Mutating a minibinder against a UspA family protein

The target is a nucleotide-binding universal stress protein of the UspA family, from Bacillaceae.

Target sequence: MIVVPIDGSNHSLNALEYAVKAAESFREKILLVNVQQVKDRNFYIDSPKMKPSDKVLEKEGETALQKAVDFLESKVEYDTKIRIGVPSIEIANEARDQNASAIIMGSRGNGPVVSQILGSVSYGVLHLSSCPVTIVPGRE

Starting binder, the first working design: SEEEERAALEEILQEMASEQTPEQFRQFASAFKERAEERGMSEEDRIVVEILELLERAIDEAEQ

Co-folded model of the target and the binder:
Amino acid sequence: MIVVPIDGSNHSLNALEYAVKAAESFREKILLVNVQQVKDRNFYIDSPKMKPSDKVLEKEGETALQKAVDFLESKVEYDTKIRIGVPSIEIANEARDQNASAIIMGSRGNGPVVSQILGSVSYGVLHLSSCPVTIVPGRE
Amino acid sequence: SEEEERAALEEILQEMASEQTPEQFRQFASAFKERAEERGMSEEDRIVVEILELLERAIDEAEQ
């Protein structure tokens, strides 16, 4: 199984395009993983009573995955998983739980490309993962 | 240079800290240390741990 983190950005979708080729070559299933990081409850509301429900987070995760699911529809066998927590930790843990053969991900997510080669999530996954990690560079 | 490499690591880890709550950053720091110990704690790992601990102290001071 190949784990592919998806945050809805073009960077993650570019990584998925590469992952399809790898999955076909190795005859492996793809697991699309979205991680919902609950730190921003709403930029106008900062109250414990306004925490998103699991149902809201699942819907946001499904939305983030939509383009990836549309891309994969008939290309390879795949599953989806939505996790809640610190993205790098949750991605590494899911890959470990699934005994994944690899993680394939973008170098950055929705952040700017100008300042660094790696984002905080990809940096974290590289150092937390116990399986091979492939970093797919973004497009200009 | 070694100074440039440390500065790059500090920038990445500071960005990570800014993207996470204090609890989430402490969770990452703990996970990193555990994984680094499993693989033998390289010299780069020790530098990263040092920076993580500095950032954790700064977060603790800001919460006071």

Every structure and every effect on binding here is a computed prediction, not a measurement.

Problem: Does Arg35Lys + Arg39Ile + Glu44Leu hurt binding?

Solution: Yes, predicted binding falls, and the working design stays. The binder's Arg35 and Arg39 originally hydrogen-bond to the target backbone at Ser129 and His127, while its Glu44 grazes His127. Isoleucine's side chain cannot make such a bond, which may matter, but the candidate has no reliable pose to inspect.

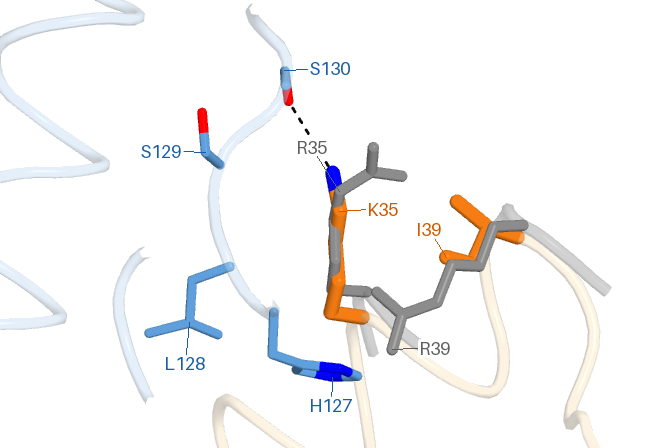
Arg35Lys and Arg39Ile near target His127, Leu128, Ser129 and Ser130, with old side chains gray, new ones orange and target residues blue. Only one of the repeated predictions is pictured each time, with dashes for its possible hydrogen bonds; the text counts only contacts that most of the models share.

Problem: How does Glu11Arg + Glu19Asp affect recognition of the target?

Solution: Predicted recognition improves, and this becomes the working design. In the binder's first helix, Asp19 keeps the backbone hydrogen bonds to target Gln37 and Lys39 but loses the bond to Ser120. Position 11 has no consistent contact either way, so the contacts leave the gain unexplained.

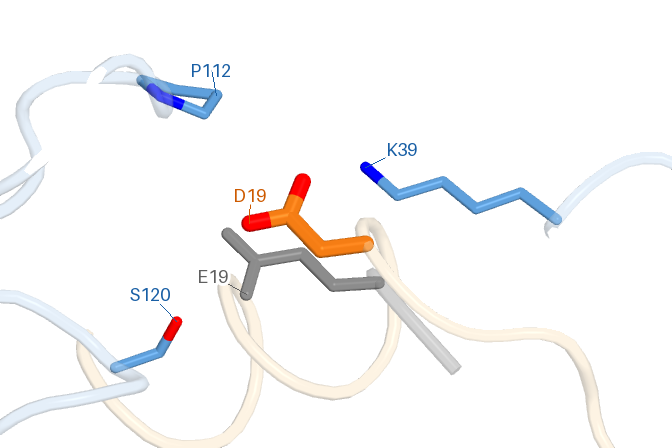
Glu19Asp with target Lys39, Pro112 and Ser120.

Problem: Does Glu23Asp + Phe32Tyr weaken or strengthen binding?

Solution: Neither; predicted binding is about steady, and the working design stays. Both mutations lie in the binder's second helix. Position 23 makes no lasting contact, and tyrosine rests against target His127 as phenylalanine does, suggesting that either ring serves.

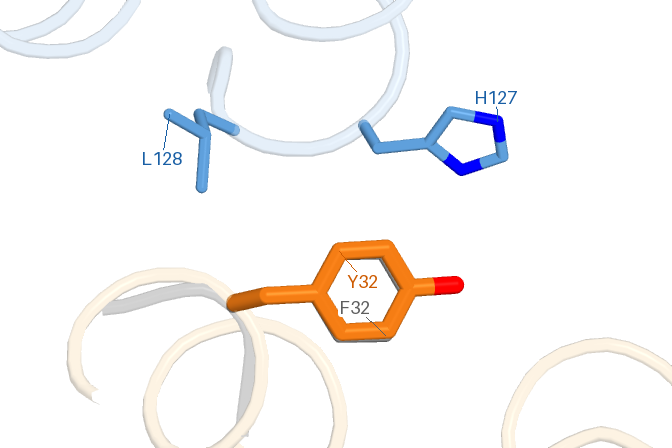
Phe32Tyr beside target His127 and Leu128.

Problem: Suppose Glu5Leu + Ala8Phe + Arg35Lys is introduced. What happens to binding?

Solution: Predicted binding decreases, so the candidate is dropped. Binder Lys35 still meets target Leu128 but trades arginine's bond to the Ser129 backbone for one to Ser130. Binder Leu5 and Phe8 find no stable partner. Exposing these oily side chains could be costly, though no mutation is isolated.

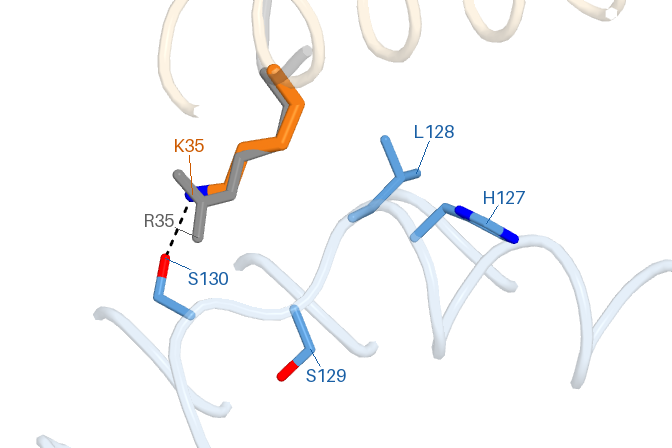
Arg35Lys with target His127, Leu128, Ser129 and Ser130.

Problem: Does Ile12Tyr + Gln24Thr hurt binding?

Solution: Yes, predicted binding drops sharply, with no trustworthy pose, and the working design stays. Binder Ile12 normally lies against target Tyr123, while binder Gln24 hydrogen-bonds to Gln37 and the Val38 backbone. Tyrosine may be too bulky for the first site, or threonine too short for the second.

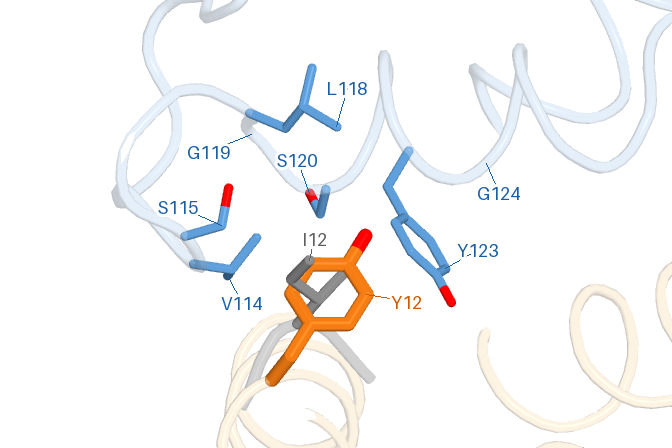
Ile12Tyr among target residues including Leu118, Ser120 and Tyr123.

Problem: What does Ala8Phe + Gln20Leu + Glu34Arg do to recognition?

Solution: Predicted recognition improves, and all three mutations enter the working design. In the loop after the binder's first helix, Gln20 only skims target Gln37 and Val86, whereas Leu20 settles against Val86. That nonpolar pairing plausibly helps, but cannot take sole credit. Binder Phe8 just brushes target Ser115, and position 34 has no regular partner before or after.

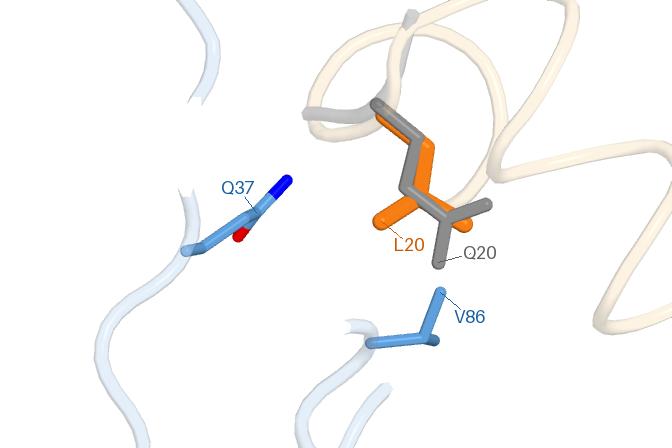
Gln20Leu beside target Gln37 and Val86.

Problem: Does Glu15Phe + Ala31Asp weaken or strengthen binding?

Solution: It greatly weakens predicted binding and is set aside. No dependable pose emerges, but the old contacts suggest reasons. Phenylalanine cannot replace binder Glu15's salt bridge to target Arg108, and aspartate puts a charge where binder Ala31 meets the target's nonpolar Ile89.

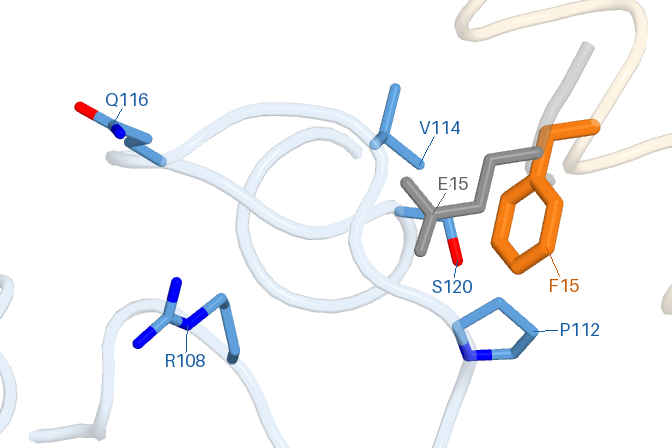
Glu15Phe with target Arg108, Pro112, Val114, Gln116 and Ser120.

Problem: What happens to binding with Arg11Glu + Leu20Gln?

Solution: Predicted binding decreases steeply, so the working design stays. Both mutations restore starting residues. Binder Gln20 gives up leucine's close fit against target Val86, and binder Glu11 only grazes Val114. A new salt bridge from binder Asp19 to target Lys39 does not compensate. This supports leucine at 20, although the charge reversal at 11 may also count.

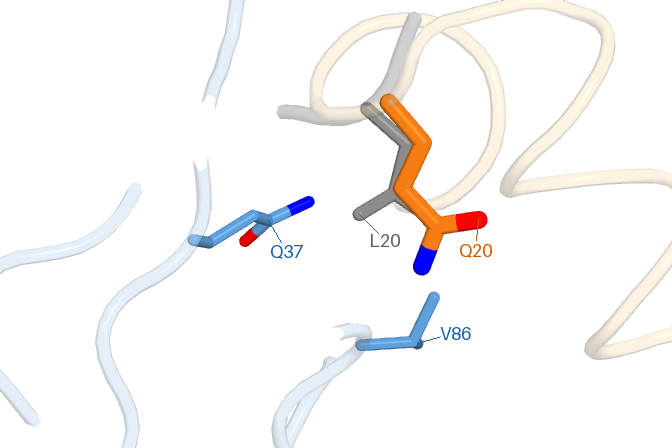
Leu20Gln beside target Gln37 and Val86.

Problem: Does Leu9Ala + Phe32Tyr hurt binding?

Solution: No, it is predicted to help, and the candidate becomes the working design. Binder Ala9 largely withdraws from target Tyr123, while binder Phe8 and Leu13 now close against that ring. Binder Tyr32 keeps the His127 contact. Since Phe32Tyr appeared in a neutral candidate earlier, making room around Tyr123 is the likelier explanation, though unproven.

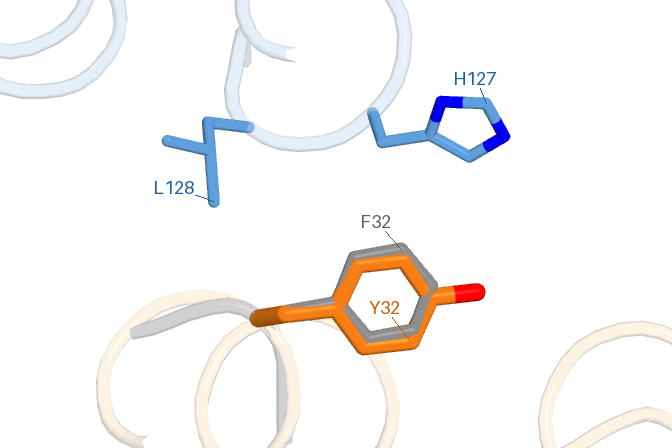
Phe32Tyr next to target His127 and Leu128.

Problem: How does Gln27Glu + Arg35Lys affect recognition?

Solution: Predicted recognition is essentially the same, and neither mutation is kept. Binder Glu27 sits more closely against target Val86 and Ile89, but near the like-charged Glu90. Binder Lys35 loses the Ser129 bond, gains one to Ser130 and escapes arginine's closeness to the positive target Arg96. These effects may cancel, and lysine at 35 is evidently not always harmful.

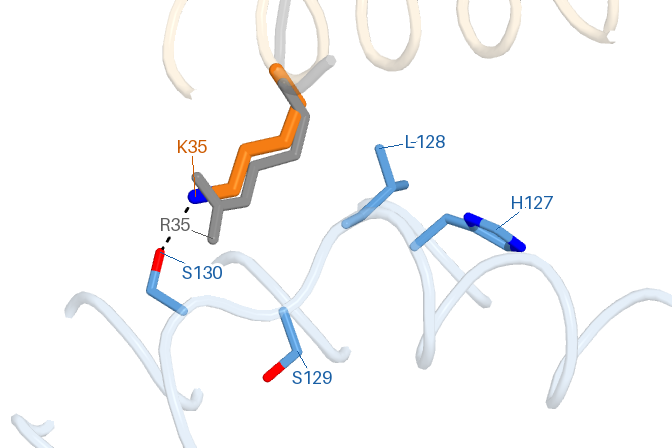
Arg35Lys near target His127, Leu128, Ser129 and Ser130.

Problem: Does Glu15Ser + Phe28Trp + Arg35Phe weaken or strengthen binding?

Solution: Predicted binding weakens greatly, and the working design stays. Binder Trp28 keeps phenylalanine's contacts with target Gly124 and Leu128, reaches Ile89 and His127, and hydrogen-bonds to Ser88. However, binder Ser15 loses the Arg108 salt bridge, Phe35 loses the Ser129 bond, and the unchanged Arg39 lets go of the His127 backbone. These polar losses may outweigh the added packing.

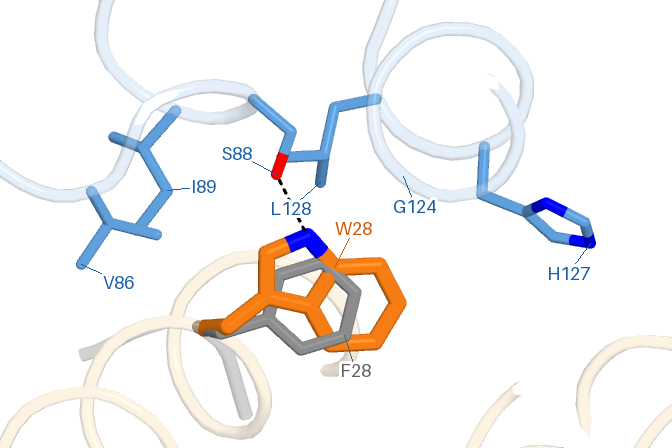
Phe28Trp among target Ser88, Ile89, Gly124, His127 and Leu128.

Problem: Suppose Leu13Asn + Leu20Ala + Tyr32Asn is introduced. What happens to binding?

Solution: Predicted binding falls heavily, with no convincing pose, and the candidate is dropped. The original binder side chains cover target Tyr123, Val86 and His127, respectively. Smaller or more polar replacements probably bury too little of those surfaces.

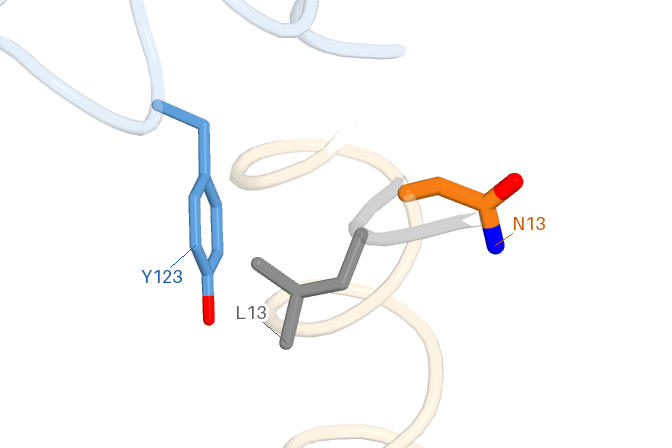
Leu13Asn beside target Tyr123, with the candidate laid onto the working design's pose.

Problem: Does Gln24Asn + Phe28Ser + Glu44Thr hurt binding?

Solution: Yes, the predicted loss is large, and the working design stays. The pose is uncertain, but asparagine may fall short of binder Gln24's hydrogen-bond partners, and serine would leave a gap where binder Phe28 covers target Gly124 and Leu128. Binder Glu44 has only a faint His127 contact to lose.

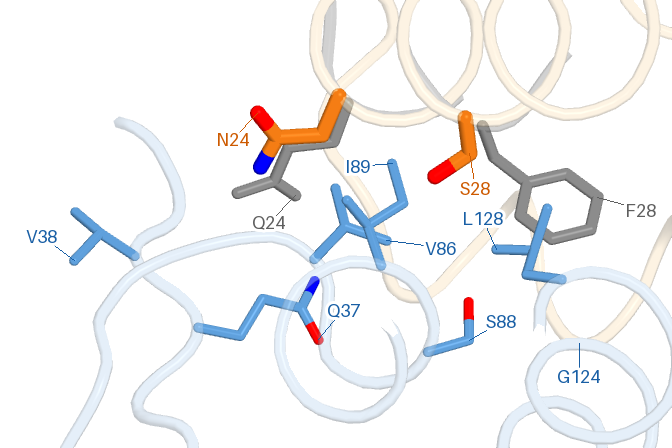
Gln24Asn and Phe28Ser near target Gln37, Val38, Gly124 and Leu128, with the candidate laid onto the working design's pose.

Problem: What does Asp19Tyr + Arg35Thr do to recognition?

Solution: Predicted recognition suffers badly, so neither mutation is kept. Binder Tyr19 reaches target Pro112 and retains the backbone bond to Gln37, but loses that to Lys39. Binder Thr35 touches Leu128 without bonding to Ser129 or Ser130. As before, lost hydrogen bonds may cost more than new packing returns.

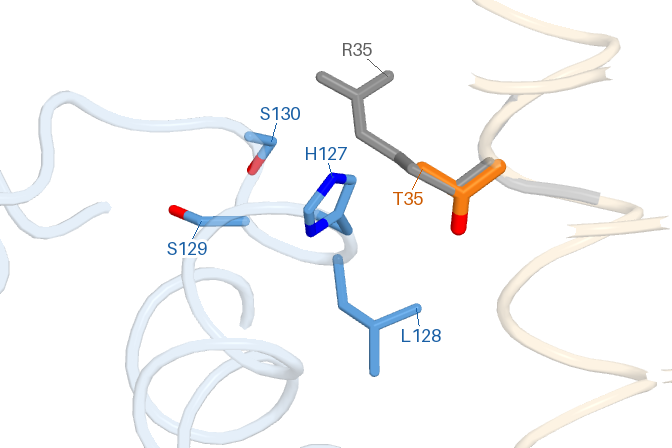
Arg35Thr with target His127, Leu128, Ser129 and Ser130.

Problem: Does Ala9Gly + Gln27Asn + Ala31Arg weaken or strengthen binding?

Solution: It weakens predicted binding severely, leaving no credible pose, and the working design stays. Binder Ala9 and Gln27 touch the target only lightly, but Ala31 sits against target Ile89, where a long, charged arginine may not fit. Glycine could also loosen the binder's first helix.

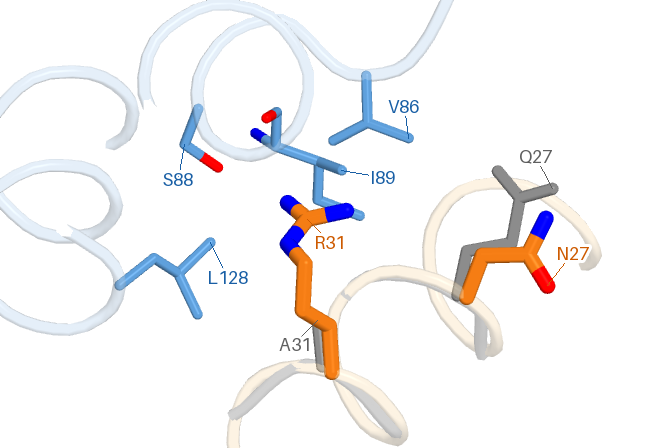
Ala31Arg and Gln27Asn near target Val86, Ser88, Ile89 and Leu128, with the candidate laid onto the working design's pose.

Problem: What happens to binding with Ile12Gln + Gln24Trp + Gln27Ile?

Solution: Predicted binding decreases sharply, and the candidate is set aside. Binder Gln12 keeps the target Tyr123 contact and bonds to the Leu118 backbone, but loses isoleucine's packing against Leu118 and Ser120. Binder Trp24 lies over Gln37, Gly85 and Val86 without glutamine's hydrogen bonds, and binder Thr21 slips away from target Lys39. Binder Ile27 merely skims Ile89. The changes at 12 and 24 seem the likeliest causes.

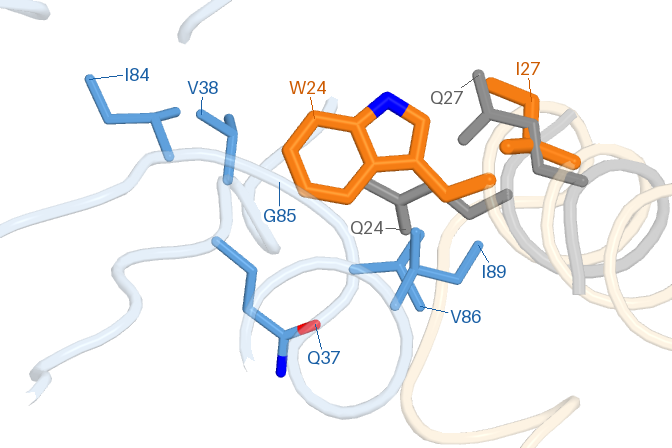
Gln24Trp and Gln27Ile with target Gln37, Val38, Gly85, Val86 and Ile89.

The best design overall carries Ala8Phe + Leu9Ala + Glu11Arg + Glu19Asp + Gln20Leu + Phe32Tyr + Glu34Arg. It is predicted to bind far better than the start, with a confidently modelled interface.

Final sequence: SEEEERAFAERILQEMASDLTPEQFRQFASAYKRRAEERGMSEEDRIVVEILELLERAIDEAEQ

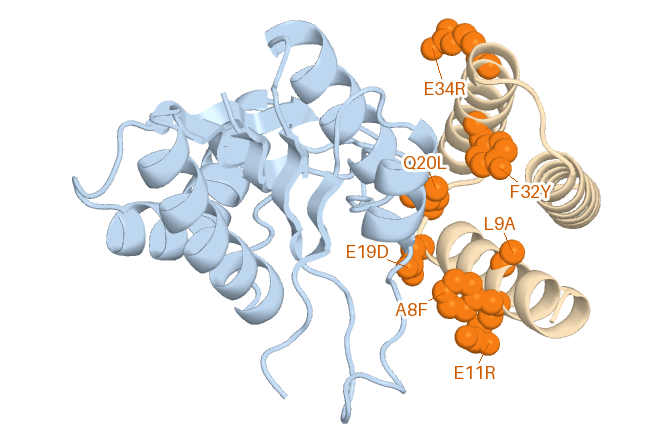
The whole final complex, with the target pale blue, the binder pale orange and side chains that differ from the start as orange spheres.

On the target's helices, the predictions favor fitted, largely nonpolar side chains. Binder Phe8, Ile12 and Leu13 gather around target Tyr123, with a small residue at 9 and Met16 against Ser120. Binder Phe28 covers Gly124 and Leu128, the small Ala31 meets Ile89, and phenylalanine or tyrosine at 32 faces His127.

Along the target's loops, they favor leucine at binder position 20 against Val86, together with well-placed polar groups. Binder Glu15 pairs with Arg108, Asp19 makes backbone bonds to Gln37 and Lys39, and Gln24 bonds to Gln37 and Val38. Binder Arg35 and Arg39 hold the target backbone at Ser129 and His127, with lysine sometimes tolerated at 35.

Although mutations come in groups and individual effects remain inferences, the predictions argue against charge at binder position 31, replacing Ile12 or Gln24, shrinking the residues at 13, 20, 28 or 32, and trading salt bridges or hydrogen bonds for aromatic bulk.